# Side-chain replacements in an antibody against a Pseudonocardiaceae secreted protein

The target, a secreted protein from Pseudonocardiaceae: MTIAKELSGRAKAMLRAVAAGRGELSGGREPDLYVDGLPCCDQMVTHDLVRAGLLRARRAVGLDERSDAELTDAGRAAIA

The starting antibody Fv, numbered sequentially along each chain: VH: EVQLVQSGAEVKKPGESLKISCKGSGYTFTDYSLGWVRQMPGKGLEWMGIIHIGLDAIRYSPSFQGQVTISADKSISTAYLQWSSLKASDTAMYYCARPGDDSKTYAFGIWGQGTMVTVSS VL: DIQMTQSPSTLSASVGDRVTITCRASQSDSDDIAWYQQRPGKAPKLLIYKNSNLQSGVPSRFSGSGSGTEFTLTISSLQPDDFATYYCQHYDNRNAEWTFGQGTKVEIK

Predicted complex (target, then binder):
């Protein structure tokens, strides 16, 4: 069952930043989001978006590295 | 056209408070970060901090942490740099700057015209 | 903390000269180097980003190169408008910090 959970304003802002090509995700099991090189202040939202399949790294990287972030189809739909 | 327009020059005394502004136009203000850069007279550029407006995420240079406050008002597309108590050593030109449109860069592609702040007794 | 040291501090040159400015990082991190031009009384202007990419509207006589701890800005044939101060800037990937070099002033000989 797909639940239409309303995303917070912060979650939408994160997805929009990634859609604009400005986001990066760190490596590891709980990737952190950086936008324009600036770490987001609420990485629990980031972790939730990744686990929900809205947001992903373009490639696998080490813990001290970052990959460009991208939206999944579901992530794009969530901010359409 | 993308522009950053800063508030006018300030002449202040030590101990006074000050809030200077940087207004963005020609783009979606909440989609971009905005950095603040100090240039003391005759000296080089120093990064003070950065705010992402839409994410309300702020990072300060270690040299400026606790010395200034960075904030924004989304409703008027304006960011601020603020001192609670100015010192003579705060005399400098202050720039705001935004990343360029290339999403793969940490460089500042768009700059305000600068705000000269003079603090003297 | 990564420090960026530019050399030379001041450089005298003539129109038409090839000019090279060096920026050295105190330790290796990333090649996220930008170069800026600042004319007297003006805001800085981005020339080069991500080490070697020319910013839109910047003349092709400007180029950037380097890796690791040493990066260069080259002006292949100096023009009258190029007498200015140049700054490198590094983004520290680990600490999410921006650091400028101290600047190189290019003066007319």
């Amino acid at each position: 069952m797909t639940i239409a959970k309303e995303l917070s304003g912060r979650a939408k802002a994160m997805l929009r930043a990634v859609a604009a090509g400005r986001g990066e995700l760190s490596g590891g099991r709980e990737p952190d989001l950086y936008v324009d090189g600036l770490p987001c202040c609420d990485q629990m939202v980031t972790h939730d978006l990744v686990r929900a399949g809205l947001l992903r790294a373009r490639r696998a990287v080490g813990l001290d590295e970052r990959s460009d972030a991208e939206l999944t189809d579901a992530g794009r739909a969530a901010i359409a | 056209e993308v522009q950053l327009v800063q508030s006018g020059a300030e002449v202040k005394k030590p101990g006074e408070s000050l809030k200077i502004s940087c207004k963005g136009s020609g783009y979606t203000f909440t989609d971009y970060s905005l950095g603040w850069v100090r240039q003391m007279p005759g000296k080089g550029l120093e990064w003070m901090g950065i705010i992402h407006i839409g994410l309300d995420a702020i990072r300060y240079s270690p040299s400026f942490q606790g010395q200034v406050t960075i904030s924004a008002d989304k409703s008027i597309s304006t960011a601020y740099l603020q001192w609670s108590s100015l010192k003579a050593s705060d005399t400098a030109m202050y720039y705001c700057a935004r990343p360029g449109d290339d999403s793969k860069t940490y460089a500042f592609g768009i700059w305000g015209q600068g705000t000269m702040v003079t603090v003297s007794s | 903390d990564i420090q960026m040291t530019q050399s030379p501090s001041t450089l005298s040159a003539s129109v038409g000269d090839r000019v090279t400015i060096t920026c050295r990082a105190s330790q290796s991190d990333s090649d996220d180097i930008a170069w800026y031009q600042q004319r007297p009384g003006k805001a800085p202007k981005l020339l080069i980003y991500k080490n070697s990419n020319l910013q839109s509207g910047v003349p092709s006589r400007f180029s950037g190169s380097g890796s690791g701890t040493e990066f260069t800005l080259t002006i292949s044939s100096l023009q009258p408008d190029d007498f200015a101060t140049y700054y490198c800037q590094h983004y520290d990937n680990r600490n999410a910090e921006w650091t400028f070099g101290q600047g190189t002033k290019v003066e007319i000989k």

Every structure and binding effect described here was predicted by computation, not measured.

Step 1. Heavy-chain Ser33 to Arg with heavy-chain Tyr106 to Leu gave a variant predicted to bind far less strongly than the starting design, which remained the incumbent. The serine had hydrogen-bonded to target Asp36, and the tyrosine to target Glu24 and Arg66. Leucine cannot make such side-chain bonds, and arginine needs much more room than serine. The variant could not be placed reliably on the target, however, so its contacts were unknown.

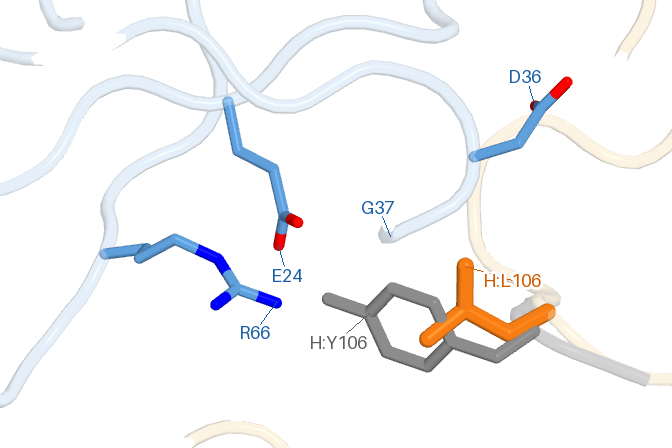
Heavy-chain Tyr106 to Leu, laid onto the earlier pose, with the old side chain gray, the new one orange, and target Glu24, Asp36, Gly37 and Arg66 blue. Only one of the repeated predictions is pictured each time, with dashes for its possible hydrogen bonds; some don't hold up in repeat predictions, and the text doesn't count them.

Step 2. Heavy-chain Gly100 to Ser with light-chain Asn93 to Asp made no appreciable difference to predicted complex formation, and the incumbent stayed. The two positions kept their backbone hydrogen bonds, to target Arg22 and Arg66 respectively. The asparagine's additional bond to Arg66 disappeared, perhaps offset by aspartate's attraction to the positive charge.

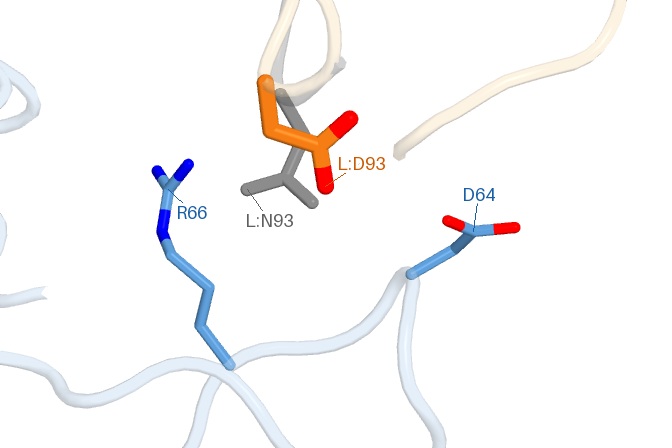
Light-chain Asn93 to Asp, with target Asp64 and Arg66.

Step 3. With heavy-chain Asp56 to Tyr and light-chain Tyr91 to Met, the modelled grip loosened greatly, and neither was kept. The aspartate had only grazed target Cys41, whereas the original tyrosine had hydrogen-bonded to target Arg66 and the Gly37 backbone. No dependable structure emerged, but methionine's lack of a hydroxyl was one plausible cost.

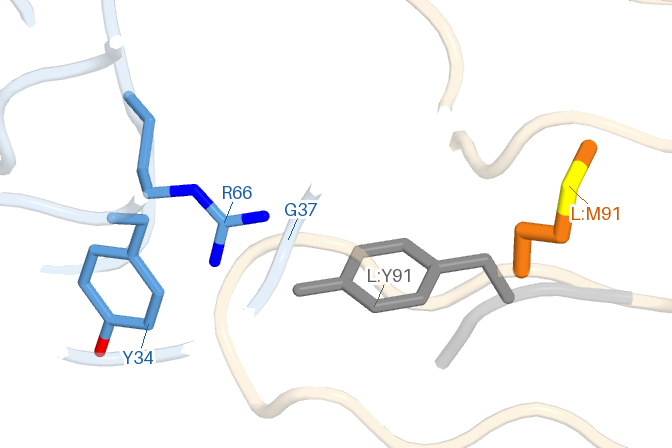
Light-chain Tyr91 to Met, laid onto the earlier pose, with target Tyr34, Gly37 and Arg66.

Step 4. The variant carrying heavy-chain Leu55 to Val and light-chain Asn93 to Arg seemed, in the prediction, to bind more strongly, and became the incumbent. Valine retained leucine's nonpolar contacts with target Ala13, Met14 and Val35 and added Cys40. Arginine kept the backbone bond to target Arg66 and, despite that nearby like charge, formed a salt bridge with target Glu24. Heavy-chain Asp31 and Asp56 also gained salt bridges, to target Arg16 and Arg10 respectively. Either replacement could have driven the gain.

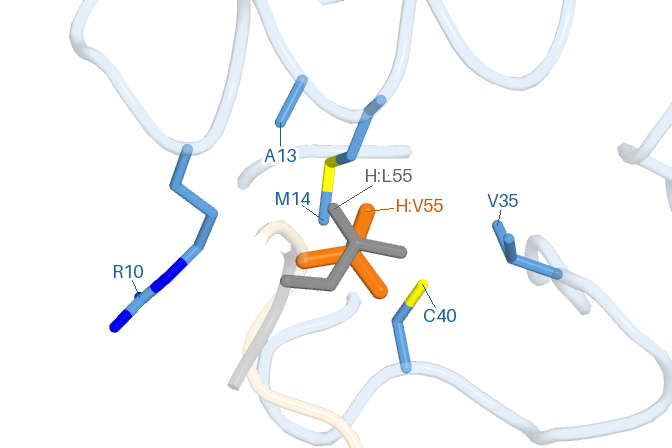
Heavy-chain Leu55 to Val, with target Ala13, Met14, Val35 and Cys40.

Step 5. Heavy-chain Val55 to Tyr, heavy-chain Pro99 to Met and light-chain Tyr91 to Asp brought a large loss in predicted complex formation and were discarded. The new tyrosine lay against target Arg10 instead of Ala13, and methionine still met target Asp36. The short aspartate held none of the old contacts with target Gly37 and Arg66. The whole antibody also shifted, making the cause hard to assign.

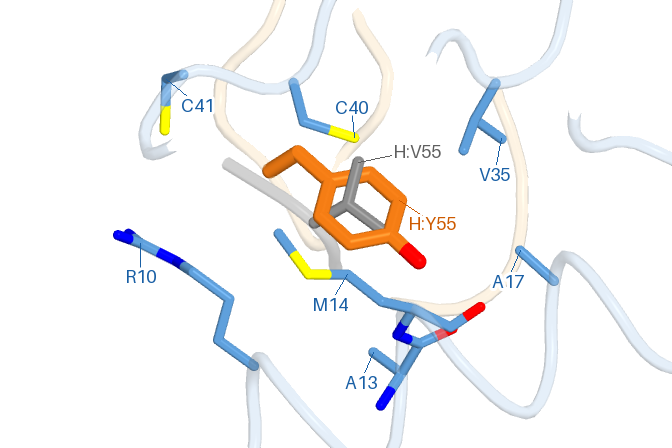
Heavy-chain Val55 to Tyr, with target Arg10, Ala13, Met14, Val35 and Cys40.

Step 6. After heavy-chain Asp56 to Ser, light-chain Tyr91 to Phe and light-chain Arg93 to Asn, the computed grip loosened, so the incumbent stood. Serine and asparagine offered hydrogen bonds in place of the salt bridges to target Arg10 and Glu24. Phenylalanine, which is tyrosine without its hydroxyl, lost the bonds to target Gly37 and Arg66. Each replacement thus gave up a polar interaction that may have mattered.

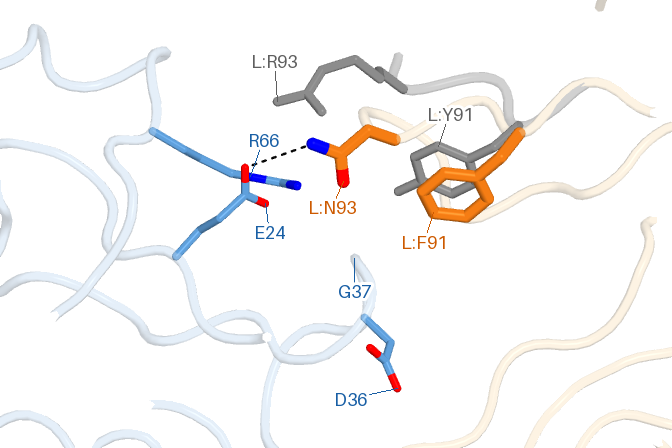
Light-chain Arg93 to Asn and Tyr91 to Phe, with the old binder laid onto the new pose beside target Glu24, Gly37 and Arg66.

Step 7. Heavy-chain Gly100 to Ser with light-chain Tyr91 to His was predicted to bind less strongly than the incumbent and was dropped. Serine again preserved the backbone bond to target Arg22, but histidine merely brushed target Asp36, suggesting that its shorter ring could not do tyrosine's job. Heavy-chain Lys104 also lost a salt bridge with target Asp68.

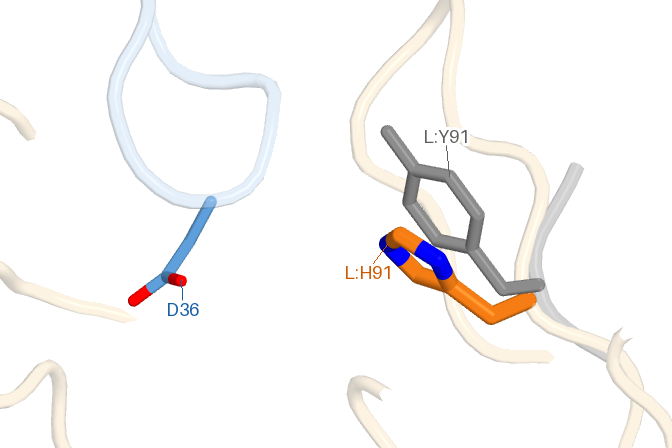
Light-chain Tyr91 to His, with the old binder laid onto the new pose beside target Asp36.

Step 8. For heavy-chain Ile50 to Trp with light-chain Tyr91 to Glu, the predicted consequence was a large loss of binding, leaving the incumbent in place. Tryptophan rested against target Leu38 as isoleucine had, while glutamate found no lasting partner. Negative charge apparently could not substitute for tyrosine's reach and shape, although tryptophan's bulk may also have hurt.

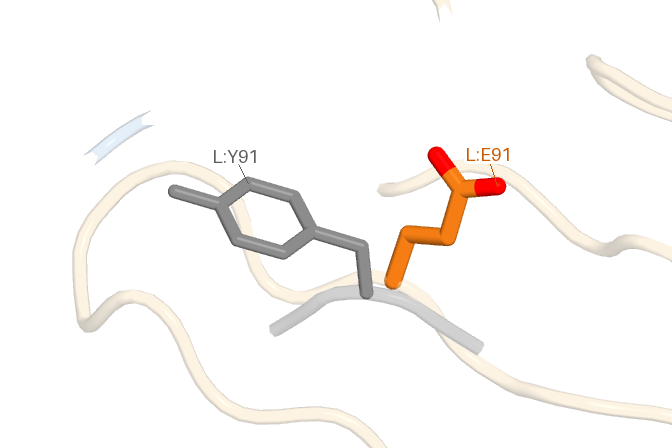
Light-chain Tyr91 to Glu, with the old binder laid onto the new pose and no target residue near enough to draw.

Step 9. With heavy-chain Val55 to Ala and light-chain Arg93 to Leu, the modelled grip slackened sharply, and both were set aside. Alanine only skimmed target Ala13, Met14, Val35 and Cys40, probably being too small to fill that patch. Leucine kept the backbone bond to target Arg66 but, being uncharged, lost the salt bridge with target Glu24.

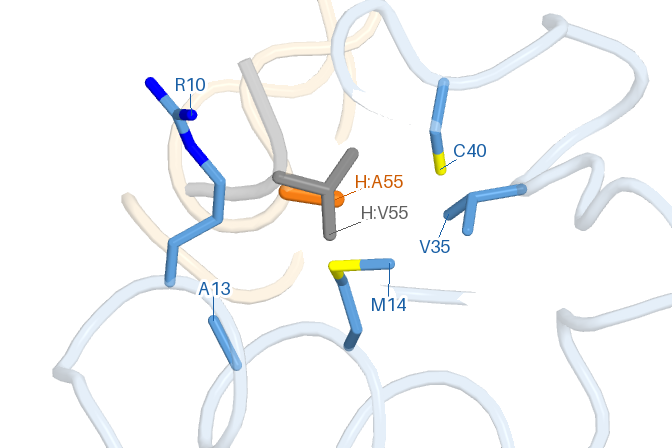
Heavy-chain Val55 to Ala, with target Ala13, Met14, Val35 and Cys40.

Step 10. Heavy-chain Ile50 to Val with heavy-chain Ile51 to Phe gave a variant expected to bind more strongly, and it became the incumbent. Valine still leaned on target Leu38, which phenylalanine, like its predecessor, hardly reached. Heavy-chain Asp56 gained packing against target Cys41, but other contacts were lost, and these changes did not clearly explain the improvement.

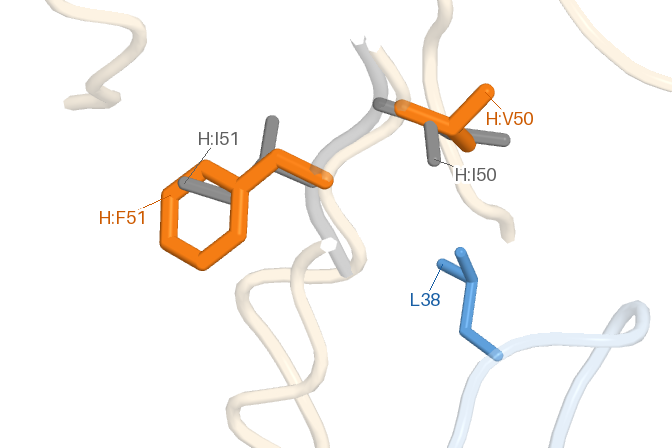
Heavy-chain Ile50 to Val and Ile51 to Phe, with target Leu38.

Step 11. Light-chain Arg94 to Glu with light-chain Trp98 to Ile meant a loss in computed complex formation, and neither was retained. The arginine had lacked a stable contact, and glutamate only grazed target Arg66. Isoleucine gave up tryptophan's contact with target Leu38, and heavy-chain Ser33 lost its backbone bond to target Asp36. The broad ring may have helped seat both chains.

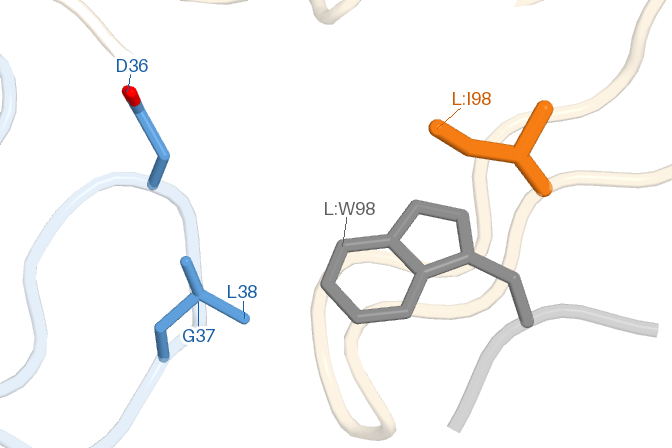
Light-chain Trp98 to Ile, with target Asp36, Gly37 and Leu38.

Step 12. With three heavy-chain replacements, Asp31 to Asn, Val50 to Gly and Tyr106 to Arg, the predicted grip tightened, giving a new incumbent. Asparagine stayed peripheral, and glycine scarcely met target Leu38. Arginine lost tyrosine's bond to target Glu24 but still lay against Asp36, whose charge may have suited it, although no salt bridge appeared there. Heavy-chain Ile58 gained a backbone-to-backbone bond with target Pro39, and heavy-chain Lys104 paired with target Asp68 again. Removing the valine side chain possibly let the neighboring backbone settle closer.

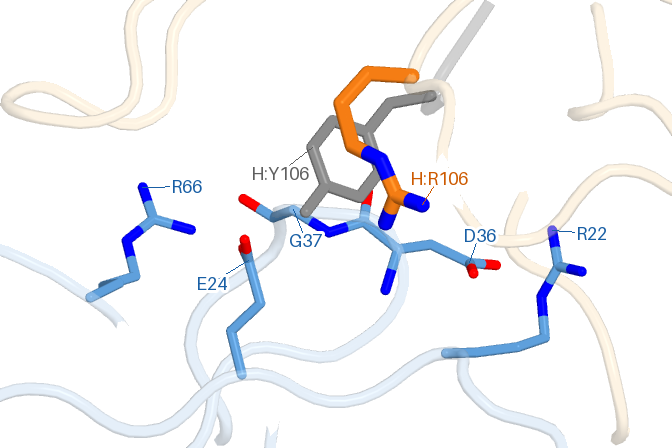
Heavy-chain Tyr106 to Arg, with target Glu24, Asp36 and Gly37.

Step 13. The variant with heavy-chain Gly50 to Tyr and heavy-chain Ala57 to Val appeared, as modelled, to bind far less strongly, and the incumbent held. Tyrosine reached target Asp36 and Leu38, but valine lost alanine's contact with target Cys40. Heavy-chain Asp56 also lost its backbone bond with target Cys41, so the added bulk may have pushed this loop away.

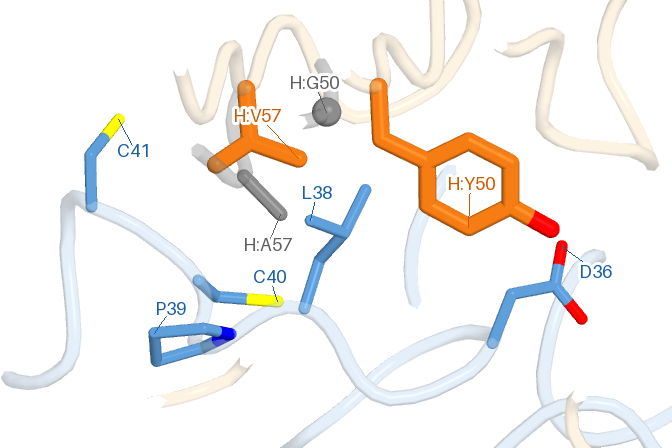
Heavy-chain Ala57 to Val and Gly50 to Tyr, with target Asp36, Leu38, Cys40 and Cys41.

Step 14. The heavy-chain replacements Tyr32 to His, Gly50 to Ser and Gly100 to Pro left predicted complex formation about the same and were not adopted. Histidine exchanged packing against target Arg22 for a hydrogen bond, and proline kept the backbone bond to that residue. Serine settled against target Leu38. A few packing contacts vanished elsewhere, perhaps cancelling any benefit.

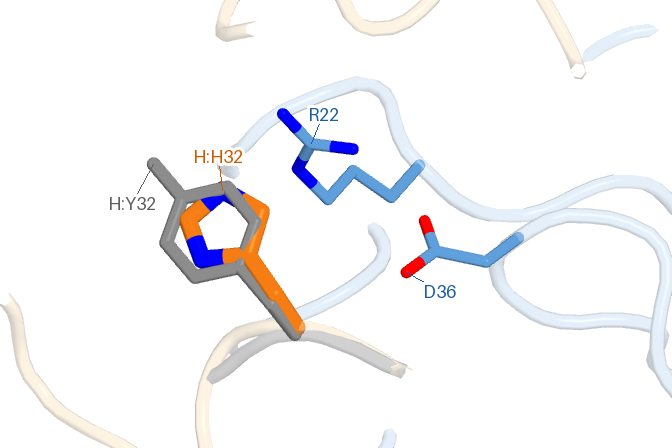
Heavy-chain Tyr32 to His, with target Arg22 and Asp36.

Step 15. With heavy-chain Phe51 to Tyr and heavy-chain Gly54 to Ala, the computed grip neither tightened nor loosened, and the incumbent remained. Both positions stayed at the fringe, the first near target Leu38 and the second near target Ala13, where an extra hydroxyl or methyl presumably had little to engage.

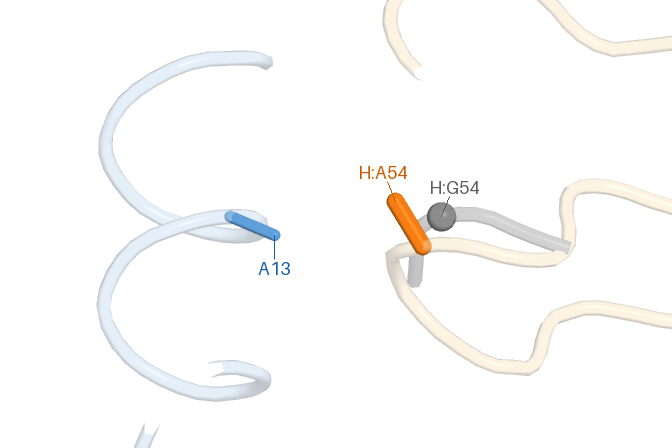
Heavy-chain Gly54 to Ala, with target Ala13.

The best design came from step 12 and was predicted to bind far more strongly than the start. It carried heavy-chain Asn31, Gly50, Phe51, Val55 and Arg106, together with light-chain Arg93.

Its sequence: VH: EVQLVQSGAEVKKPGESLKISCKGSGYTFTNYSLGWVRQMPGKGLEWMGGFHIGVDAIRYSPSFQGQVTISADKSISTAYLQWSSLKASDTAMYYCARPGDDSKTRAFGIWGQGTMVTVSS VL: DIQMTQSPSTLSASVGDRVTITCRASQSDSDDIAWYQQRPGKAPKLLIYKNSNLQSGVPSRFSGSGSGTEFTLTISSLQPDDFATYYCQHYDRRNAEWTFGQGTKVEIK

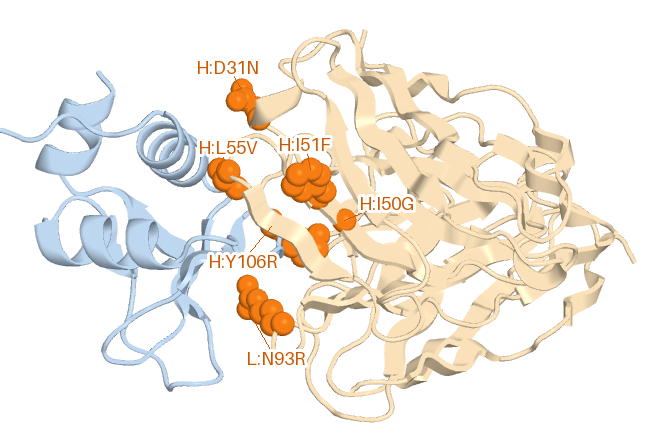
The final complex, with the target pale blue, the binder pale orange, and side chains that differ from the start as orange spheres.

Because replacements always came in groups, the target's preferences at single positions remained inferences. On the light chain, the predictions favored Tyr91, whose hydroxyl could bond to target Gly37 and Arg66; every variant lacking it fared worse. They also favored positively charged Arg93 opposite target Glu24 and the large ring of Trp98 against target Gly37 and Leu38.

On the heavy chain, they favored medium-sized, nonpolar Val55 against target Ala13, Met14, Val35 and Cys40, and acidic Asp56 opposite target Arg10. Small residues at heavy-chain positions 50 and 57 accompanied backbone pairing with target Pro39 and Cys41. Heavy-chain Ser33 supplied hydrogen bonds to target Asp36, with arginine or tyrosine at position 106 alongside, while position 100 held target Arg22 through its backbone and tolerated serine or proline. The predictions argued against bulky rings at heavy-chain positions 50 and 55, against shrinking the latter to alanine, and against giving up the salt bridges to target Arg10 and Glu24.